A nanobody against a Bacteroidota regulator of ribonuclease activity B domain protein

The target was a regulator of ribonuclease activity B domain-containing protein from Bacteroidota, possibly just one domain of it. Target sequence: MQTDLTQLKSIFIKMNEDGFDTKSSLKWSFYFIDTRKDKLELLFRELKDYNYVIEKFDFNKDDEWVLQVSKIDSLTPEKLHKRNIAFNELADFYDAKLYDGWDVEKL

The site was a mostly helical surface, with aromatic and aliphatic side chains set among charged ones. The binder was a 123-residue nanobody (VHH). Starting sequence: QVQLVETGGGLVQPGGSLRLSCTASGFTISDEIMNWVRQAPGKGLEWLSRIRLGEKFIKYADSVKGRFTISRDNAKNTLYLQMNSLQPDDTAVYFCARGFPPLADDDDGYESWGQGTQVTVSS

Here is the predicted structure of the unmutated complex.
């Protein structure tokens, strides 16, 4: 996933304008994709040690597994940028196809 | 109590080889992401290599790829770094470390560290 701190800062400004309190705890989701389930299972065992939980883990129409994990967290643009870099590195380490991105929802 | 102990450092001439060892206690090394990291005099930490699930998932920094080999012996709960074609720029204190720092919230990020072993490459 491409990650740009300036873009993330702009996104956080818009999130606050739309009624998200980005200074509060929110439910952040992160998505990993690969054609093999076993690679994503190993990747999740690492994330489990950092208090992530599985939201969804399904095989899709494009013959790919999608792992959605989540954590209740209070992120800044800087922290999310660092998290996105970390998840790209984690996907590369396990030879997963990609880290596909993130979303957020109110608790 | 978790402990990591590095050994095998020393003085070596340019082009030489060394094998570093890291013996773990308090956890099973094969269950973890394990790393080799070094710190040259007056410089920050440089990540070198990472391993998990035996040798199935292994990565190297570009600066050491082709010269260094990470491995482990699960029966001895020991991590190894074979270093070949050593250069003066490889002079550093070498550490083994447990974890994946990019997932941590703080800057040093590793869950556990050894005391380090000195490697000096000099004519």
């Amino acid at each position: 996933m491409q990650t740009d701190l300036t873009q993330l800062k702009s996104i956080f400004i818009k999130m606050n304008e739309d009624g998200f309190d980005t200074k509060s705890s929110l439910k952040w989701s992160f998505y990993f994709i690969d054609t093999r389930k076993d690679k994503l299972e190993l990747l999740f065992r690492e994330l489990k040690d950092y208090n992530y939980v599985i939201e969804k883990f399904d095989f899709n129409k494009d013959d790919e597994w999608v792992l959605q994990v989540s954590k209740i967290d209070s992120l800044t643009p800087e922290k999310l940028h660092k998290r996105n870099i970390a998840f790209n590195e984690l996907a590369d380490f396990y030879d997963a196809k990609l880290y596909d991105g993130w979303d957020v929802e109110k608790l | 109590q978790v402990q990591l102990v590095e050994t095998g450092g020393g003085l070596v001439q340019p082009g030489g080889s060394l094998r570093l060892s890291c013996t773990a206690s308090g956890f099973t090394i094969s269950d973890e992401i394990m790393n080799w990291v070094r710190q040259a005099p007056g410089k920050g930490l440089e990540w070198l290599s990472r391993i998990r699930l035996g040798e199935k998932f292994i990565k190297y920094a570009d600066s050491v790829k082709g010269r260094f080999t990470i491995s482990r012996d699960n029966a001895k709960n020991t991590l190894y770094l074979q270093m070949n074609s050593l250069q003066p720029d490889d002079t550093a204190v070498y550490f083994c470390a447990r974890g994946f720092p990019p997932l941590a919230d703080d800057d040093d990020g590793y869950e556990s560290w050894g005391q380090g072993t000195q490697v000096t490459v000099s004519s």

Structures, and whether a mutation strengthened, weakened or preserved binding, were computed rather than measured. Numbering ran sequentially along each chain, not by an antibody scheme.

In the starting model, binder Ile33 in CDR1 and Arg50, Arg52, Phe57 and Lys59 in CDR2 gathered around target Phe93. CDR3 lay against target Tyr50 and the helix bearing Ala86 and Leu90. Each mutant was built on and compared with the reference, meaning the best design up to that point.

The Arg50→Gln/Arg52→Ala mutant's predicted grip on the target was looser than the starting design's. Both CDR2 arginines had rested on target Phe93, and Arg52 had also touched target Tyr94 and formed a salt bridge with Glu46. The mutant could not be placed reliably. Shorter, neutral side chains probably gave up packing and charge pairing, though neither mutation was tested alone.

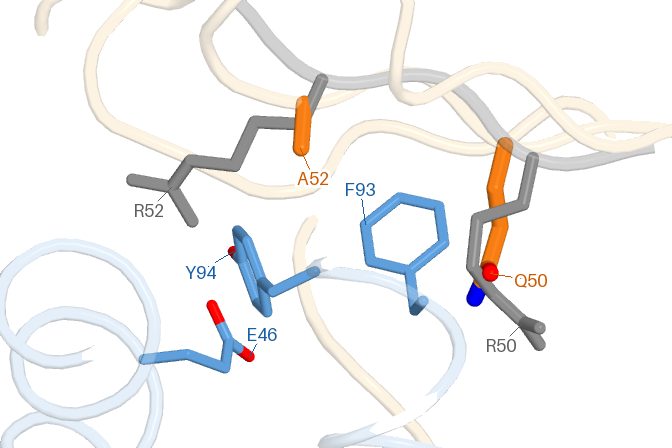
Arg50→Gln/Arg52→Ala near target Glu46, Phe93 and Tyr94, with old side chains in gray, new ones in orange and target residues in blue. Dashes in these pictures mark polar contacts in a single prediction; the text follows the consensus of the predictions, so the two can differ.

Pro102→Lys/Asp106→Trp was expected to weaken binding and was dropped. In CDR3, Pro102 had sat against target Ala86, while Asp106 only grazed target Lys82. No dependable pose emerged, but a long, charged lysine may have been a poor substitute for a compact proline against the helix.

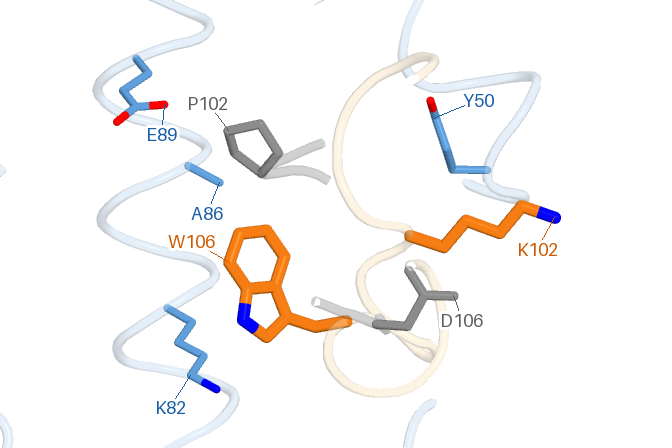
Pro102→Lys/Asp106→Trp with target Tyr50, Lys82, Ala86 and Glu89.

As modelled, Ile33→Leu/Gly54→Glu/Tyr110→Ala was a gain for binding, and it became the reference. Leu33 in CDR1 met target Glu46 and Phe93 as isoleucine had, and position 54 in CDR2 still made no lasting contact. Ala110 in CDR3 settled against target Asp49, where tyrosine had found no steady partner. Binder Phe100 and Leu103 picked up target Ala86, and binder Glu111 was no longer near the like-charged target Glu46, although packing on target Leu47 and Asp92 was lost. CDR3 may have seated better, but no single mutation could be credited.

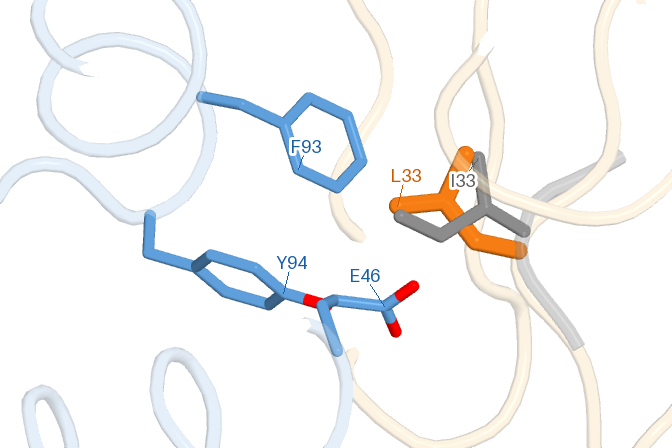
Ile33→Leu with target Glu46, Phe93 and Tyr94.

Next to the reference, the Leu33→Ile/Leu103→Trp mutant was predicted to bind far worse, and it was discarded. It reversed the CDR1 change beside target Glu46 and Phe93, and put an indole where Leu103 in CDR3 had nestled among target Tyr50, Ala86 and Phe87. Crowding there was plausible, but the pose was too uncertain to show it.

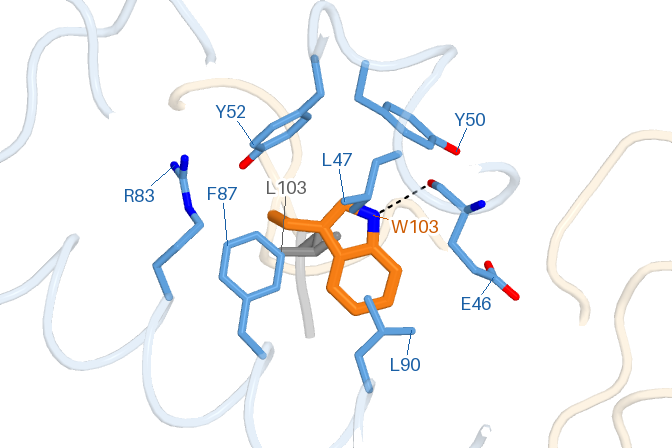
Leu103→Trp with target Leu47, Tyr50, Phe87 and Leu90.

The Leu33→Phe/Pro102→Ile mutant bound far worse in the prediction and was set aside. Binder Leu33 had packed against target Glu46 and Phe93, and binder Pro102 against target Ala86. The new contacts could not be established. Extra bulk in CDR1 or the loss of proline's backbone restraint in CDR3 could have been responsible.

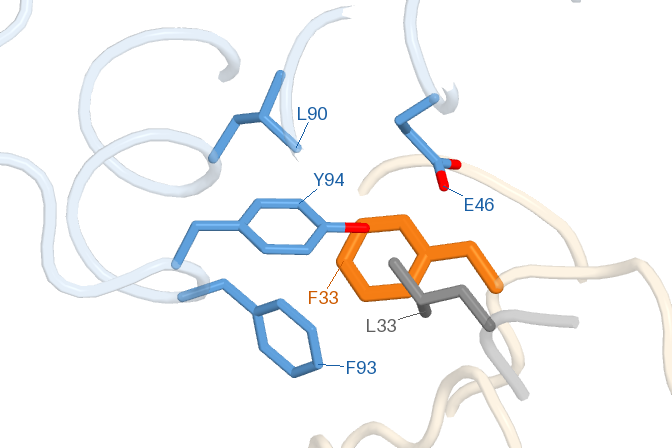
Leu33→Phe with target Glu46, Leu90, Phe93 and Tyr94.

For Arg50→Gln/Phe100→His/Gly109→Ala, computed affinity was greatly diminished, and the reference stood. In CDR3, Phe100 had made a backbone hydrogen bond to target Tyr50 and lain against Tyr50, Ala86, Glu89 and Leu90, whereas Gly109 had no stable partner. The more polar histidine may have suited that patch poorly, but the mutant also replaced the arginine on target Phe93 and gave no trustworthy pose.

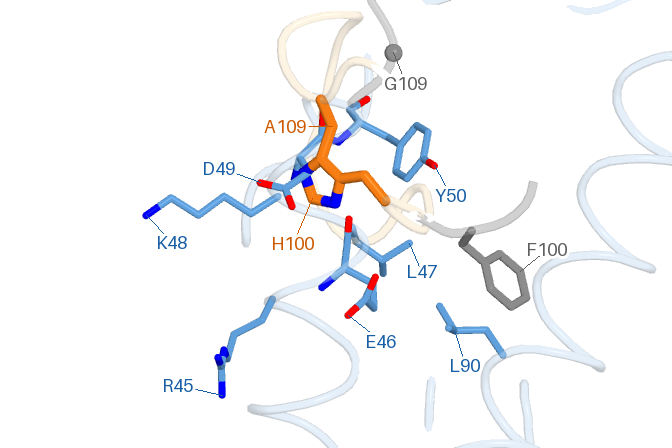
Phe100→His/Gly109→Ala laid onto the earlier design's pose, with target Glu46, Asp49, Tyr50 and Leu90.

The Phe57→Tyr/Pro101→Leu mutant's modelled grip was tighter than before, and both mutations were kept. Tyr57 in CDR2 preserved the aromatic packing on target Phe93 and Tyr94, though it lost Leu42 in this model. In CDR3, Pro101 had brushed target Tyr50, while Leu101 made no steady contact. Binder Lys59 switched its salt bridge from target Asp95 to Asp92, and binder Phe100 left target Ala86. These contacts did not clearly explain the gain.

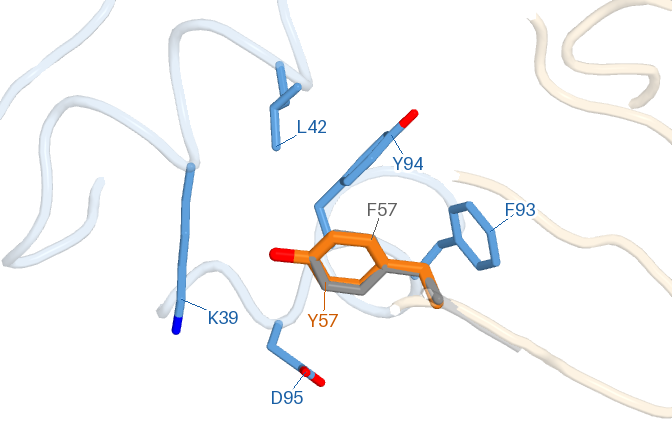
Phe57→Tyr with target Lys39, Leu42, Phe93, Tyr94 and Asp95.

Lys59→Tyr/Leu103→Tyr was expected to weaken binding sharply and was not kept. Lys59 in CDR2 had paired with target Asp92 and leaned on Phe93, and tyrosine could not supply its charge. The other tyrosine brought a larger, more polar group to the CDR3 position facing target Tyr50, Ala86 and Phe87. Either could have hurt, and no reliable pose was available to separate them.

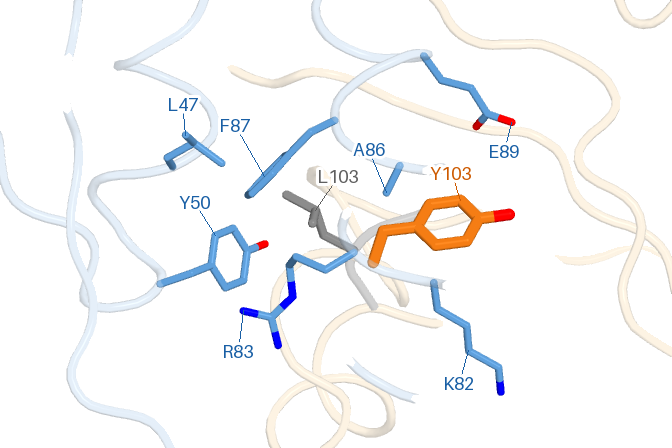
Leu103→Tyr with target Leu47, Tyr50, Ala86 and Phe87.

By the prediction, Arg52→Leu/Pro102→Arg was a large loss for binding, leaving the reference unchanged. Besides packing on target Phe93 and Tyr94, binder Arg52 had made a salt bridge to target Glu46 and a hydrogen bond to Tyr94, bonds a leucine side chain cannot form. Binder position 102, beside target Ala86, again received a long cation. Both were plausible costs, although the mutant's placement was unresolved.

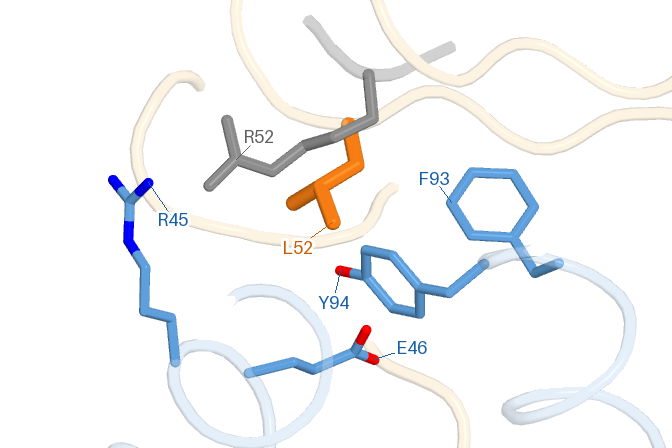
Arg52→Leu with target Arg45, Glu46, Phe93 and Tyr94.

Compared with the reference, the Leu33→Phe/Gly99→Asn mutant was computed to bind far worse and was dropped. Gly99 in CDR3 had only skimmed target Tyr50, and no convincing pose was found for the mutant. Another loss involving binder Phe33 suggested limited room beside target Glu46 and Phe93, though replacing a flexible glycine might also have strained CDR3.

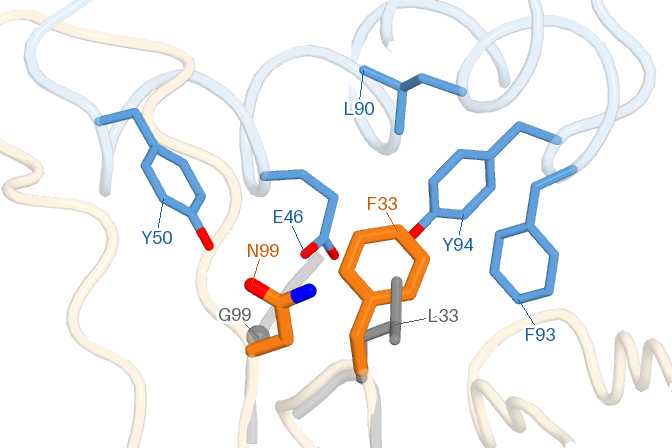
Leu33→Phe/Gly99→Asn laid onto the earlier design's pose, with target Glu46, Tyr50, Leu90 and Phe93.

The Phe100→Gly/Asp107→Glu mutant was predicted to bind far worse and went no further. Glycine removed the CDR3 ring that had covered target Glu89 and Leu90, while Glu107 kept a negative charge that had been near target Asp73. Losing the ring seemed the likelier cause, but there was no firm pose to confirm it.

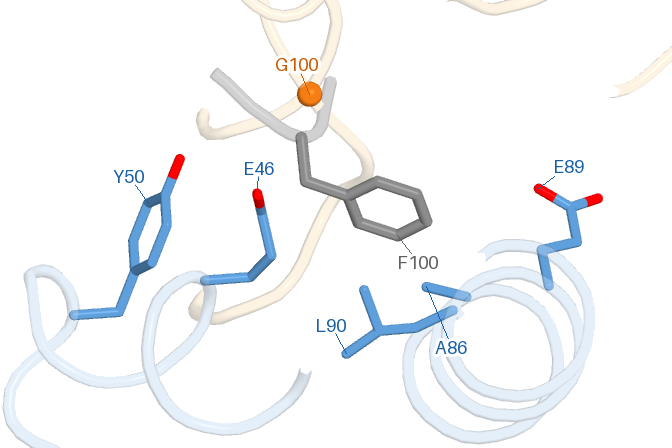
Phe100→Gly with target Tyr50, Ala86, Glu89 and Leu90.

With Arg52→Tyr/Asp107→Gly, predicted affinity was diminished, so the reference stayed. Binder Tyr52 packed against target Leu42, Phe93 and Tyr94 but lacked arginine's salt bridge to Glu46 and hydrogen bond to Tyr94. Gly107 made no lasting contact. Binder Phe100 gained contact with target Glu46, while binder Glu111 let go of target Tyr50. The lost polar bonds may have outweighed any relief from the like charges of target Arg45 and Asp73.

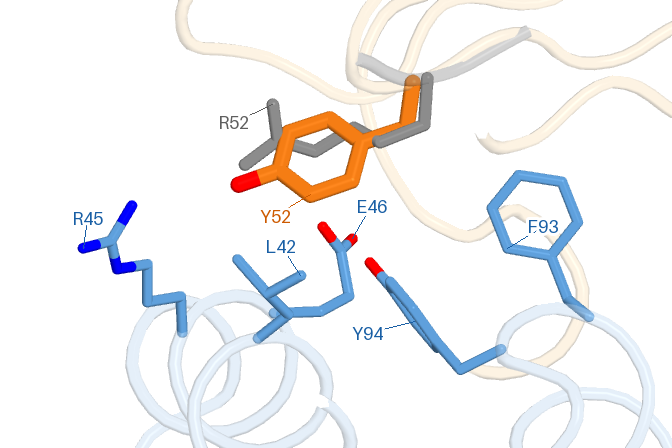
Arg52→Tyr with target Leu42, Arg45, Glu46, Phe93 and Tyr94.

The Ile29→Phe/Asp106→Glu mutant's computed grip was tighter than before, and it became the reference. In CDR3, Asp106 had scarcely reached target Arg83. Glu106, one methylene longer, formed salt bridges with target Lys71 and Arg83, hydrogen-bonded to target Tyr52, and packed against Tyr50, Tyr52 and Arg83. Meanwhile, binder Arg52 lost its hydrogen bond to target Tyr94, and binder Leu53 eased off target Leu42. The added reach probably explained the gain, since position 29 in CDR1 had no steady contact before or after, but an indirect effect of Phe29 remained possible.

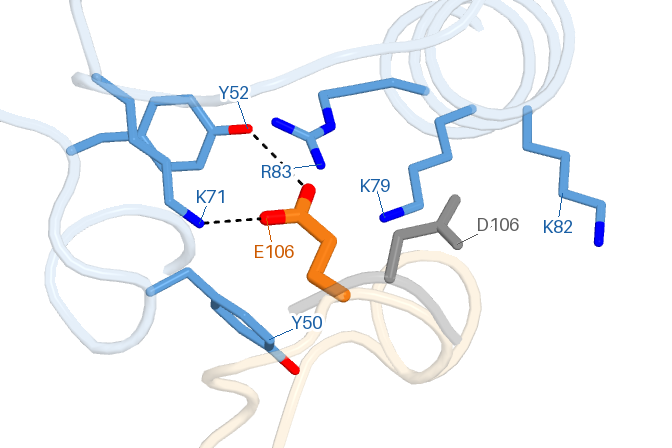
Asp106→Glu with target Tyr50, Tyr52, Lys71 and Arg83.

Tyr57→Leu/Leu103→Trp was expected to weaken binding greatly and was discarded. In this reference, binder Tyr57 touched target Leu42, Phe93 and Tyr94, and leucine kept only the aromatic partners. Binder Trp103 gave up target Tyr50, Ala86 and Phe87 and merely grazed Lys82 and Glu89. The pose shifted, with binder Pro102 leaving target Ala86 and binder Glu55 pairing with target Arg45. The indole may have been too large to sit as leucine had.

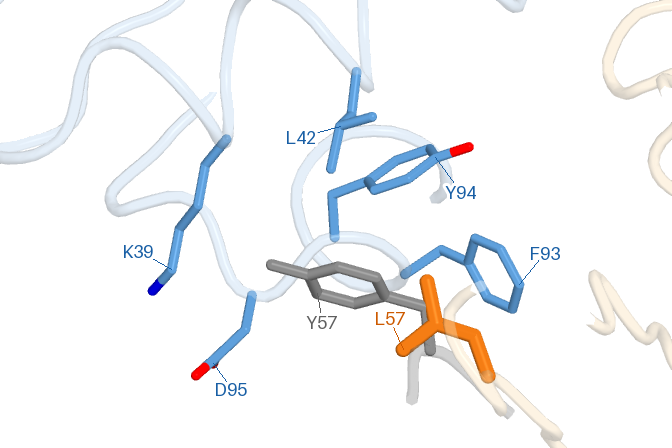
Tyr57→Leu with target Leu42, Phe93 and Tyr94.

As computed, Glu32→Ile/Leu53→Phe/Asp107→Glu made little difference to binding and was not carried forward. Ile32 in CDR1 removed a like charge near target Asp49, Phe53 in CDR2 packed against target Leu42 where leucine had only brushed it, and binder position 107 remained unengaged. However, binder Arg52 lost its salt bridge to target Glu46, and binder Ala110 left target Asp49. Gains and losses may have cancelled.

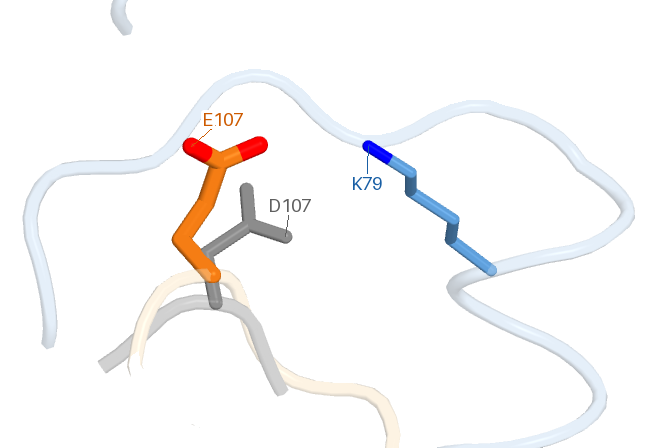
Asp107→Glu with target Lys79.

Next to the reference, the Leu33→Val/Ile58→Asp/Gly109→Tyr mutant was modelled as binding far worse, and it was set aside. The shorter Val33 kept target Glu46 but no longer reached Phe93. Binder positions 58 in CDR2 and 109 in CDR3 still only skimmed target Phe93 and Tyr50, respectively. Binder Ala110 lost target Asp49, and binder Glu111 lost its hydrogen bond to target Tyr50. Thinner packing and a disturbed CDR3 could both have contributed.

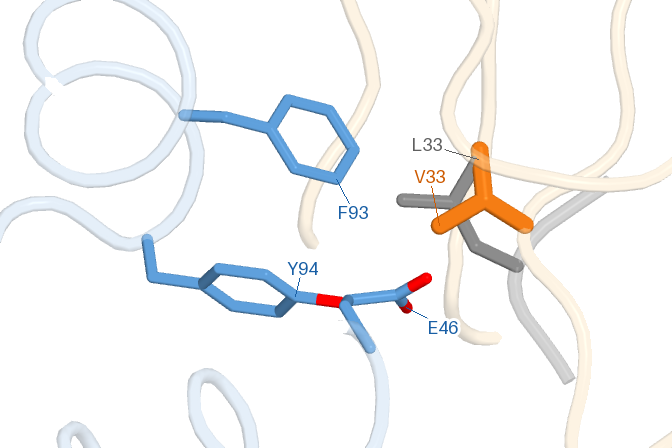
Leu33→Val with target Glu46, Phe93 and Tyr94.

The Phe100→Trp/Leu103→Trp mutant bound far worse in the prediction and was not kept. Binder Trp100 held target Glu89 and Leu90 and added Phe93. Binder Trp103 kept target Tyr50 and Phe87 but traded Ala86 for Leu47, and binder Pro102 also lost Ala86. The larger rings may have propped CDR3 away from that part of the helix, though the contacts alone did not account for so large a loss.

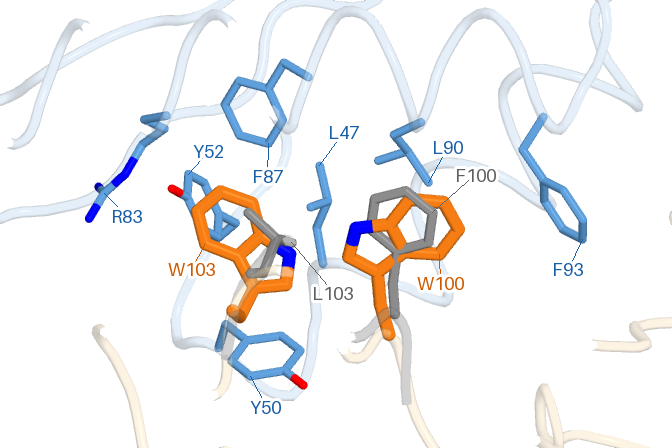
Phe100→Trp/Leu103→Trp with target Leu47, Tyr50, Phe87, Leu90 and Phe93.

The best design overall carried Ile29→Phe/Ile33→Leu/Gly54→Glu/Phe57→Tyr/Pro101→Leu/Asp106→Glu/Tyr110→Ala. It was predicted to bind far better than the start, with moderate confidence in the modelled interface. Final sequence: QVQLVETGGGLVQPGGSLRLSCTASGFTFSDELMNWVRQAPGKGLEWLSRIRLEEKYIKYADSVKGRFTISRDNAKNTLYLQMNSLQPDDTAVYFCARGFLPLADEDDGAESWGQGTQVTVSS

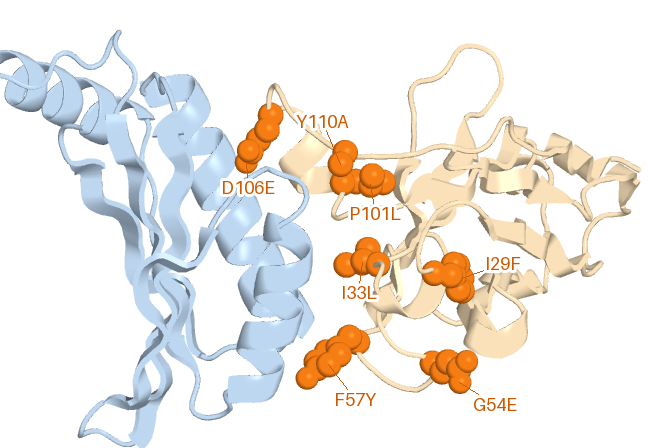
The whole final complex, with the target in pale blue, the binder in pale orange and the side chains that differ from the start as orange spheres.

The predictions favored a binder that covered two patches, although the preference at each position remained an inference because mutations were always combined. Around target Phe93 and Tyr94, they favored a medium aliphatic side chain at binder position 33, an aromatic at 57, arginines at 50 and 52, and lysine at 59, with Arg52 and Lys59 pairing with target Glu46 and Asp92. Between target Tyr50 and the Ala86 to Leu90 stretch, they favored binder Phe100, a compact Pro102 and Leu103. At the edge of that patch, the favored design had a glutamate at 106, long enough to reach target Lys71 and Arg83, along with binder Asp108 on target Asn51 and Lys71, a small Ala110 on target Asp49, and Glu111 on target Tyr50.

The predictions disfavored mutants with tryptophan or tyrosine at binder position 103, phenylalanine or valine at 33, or glycine, histidine or tryptophan at 100, as well as those that replaced Pro102 or removed the positive charge at 50, 52 or 59. Overall, they favored closely sized hydrophobic side chains bordered by complementary charges over added bulk.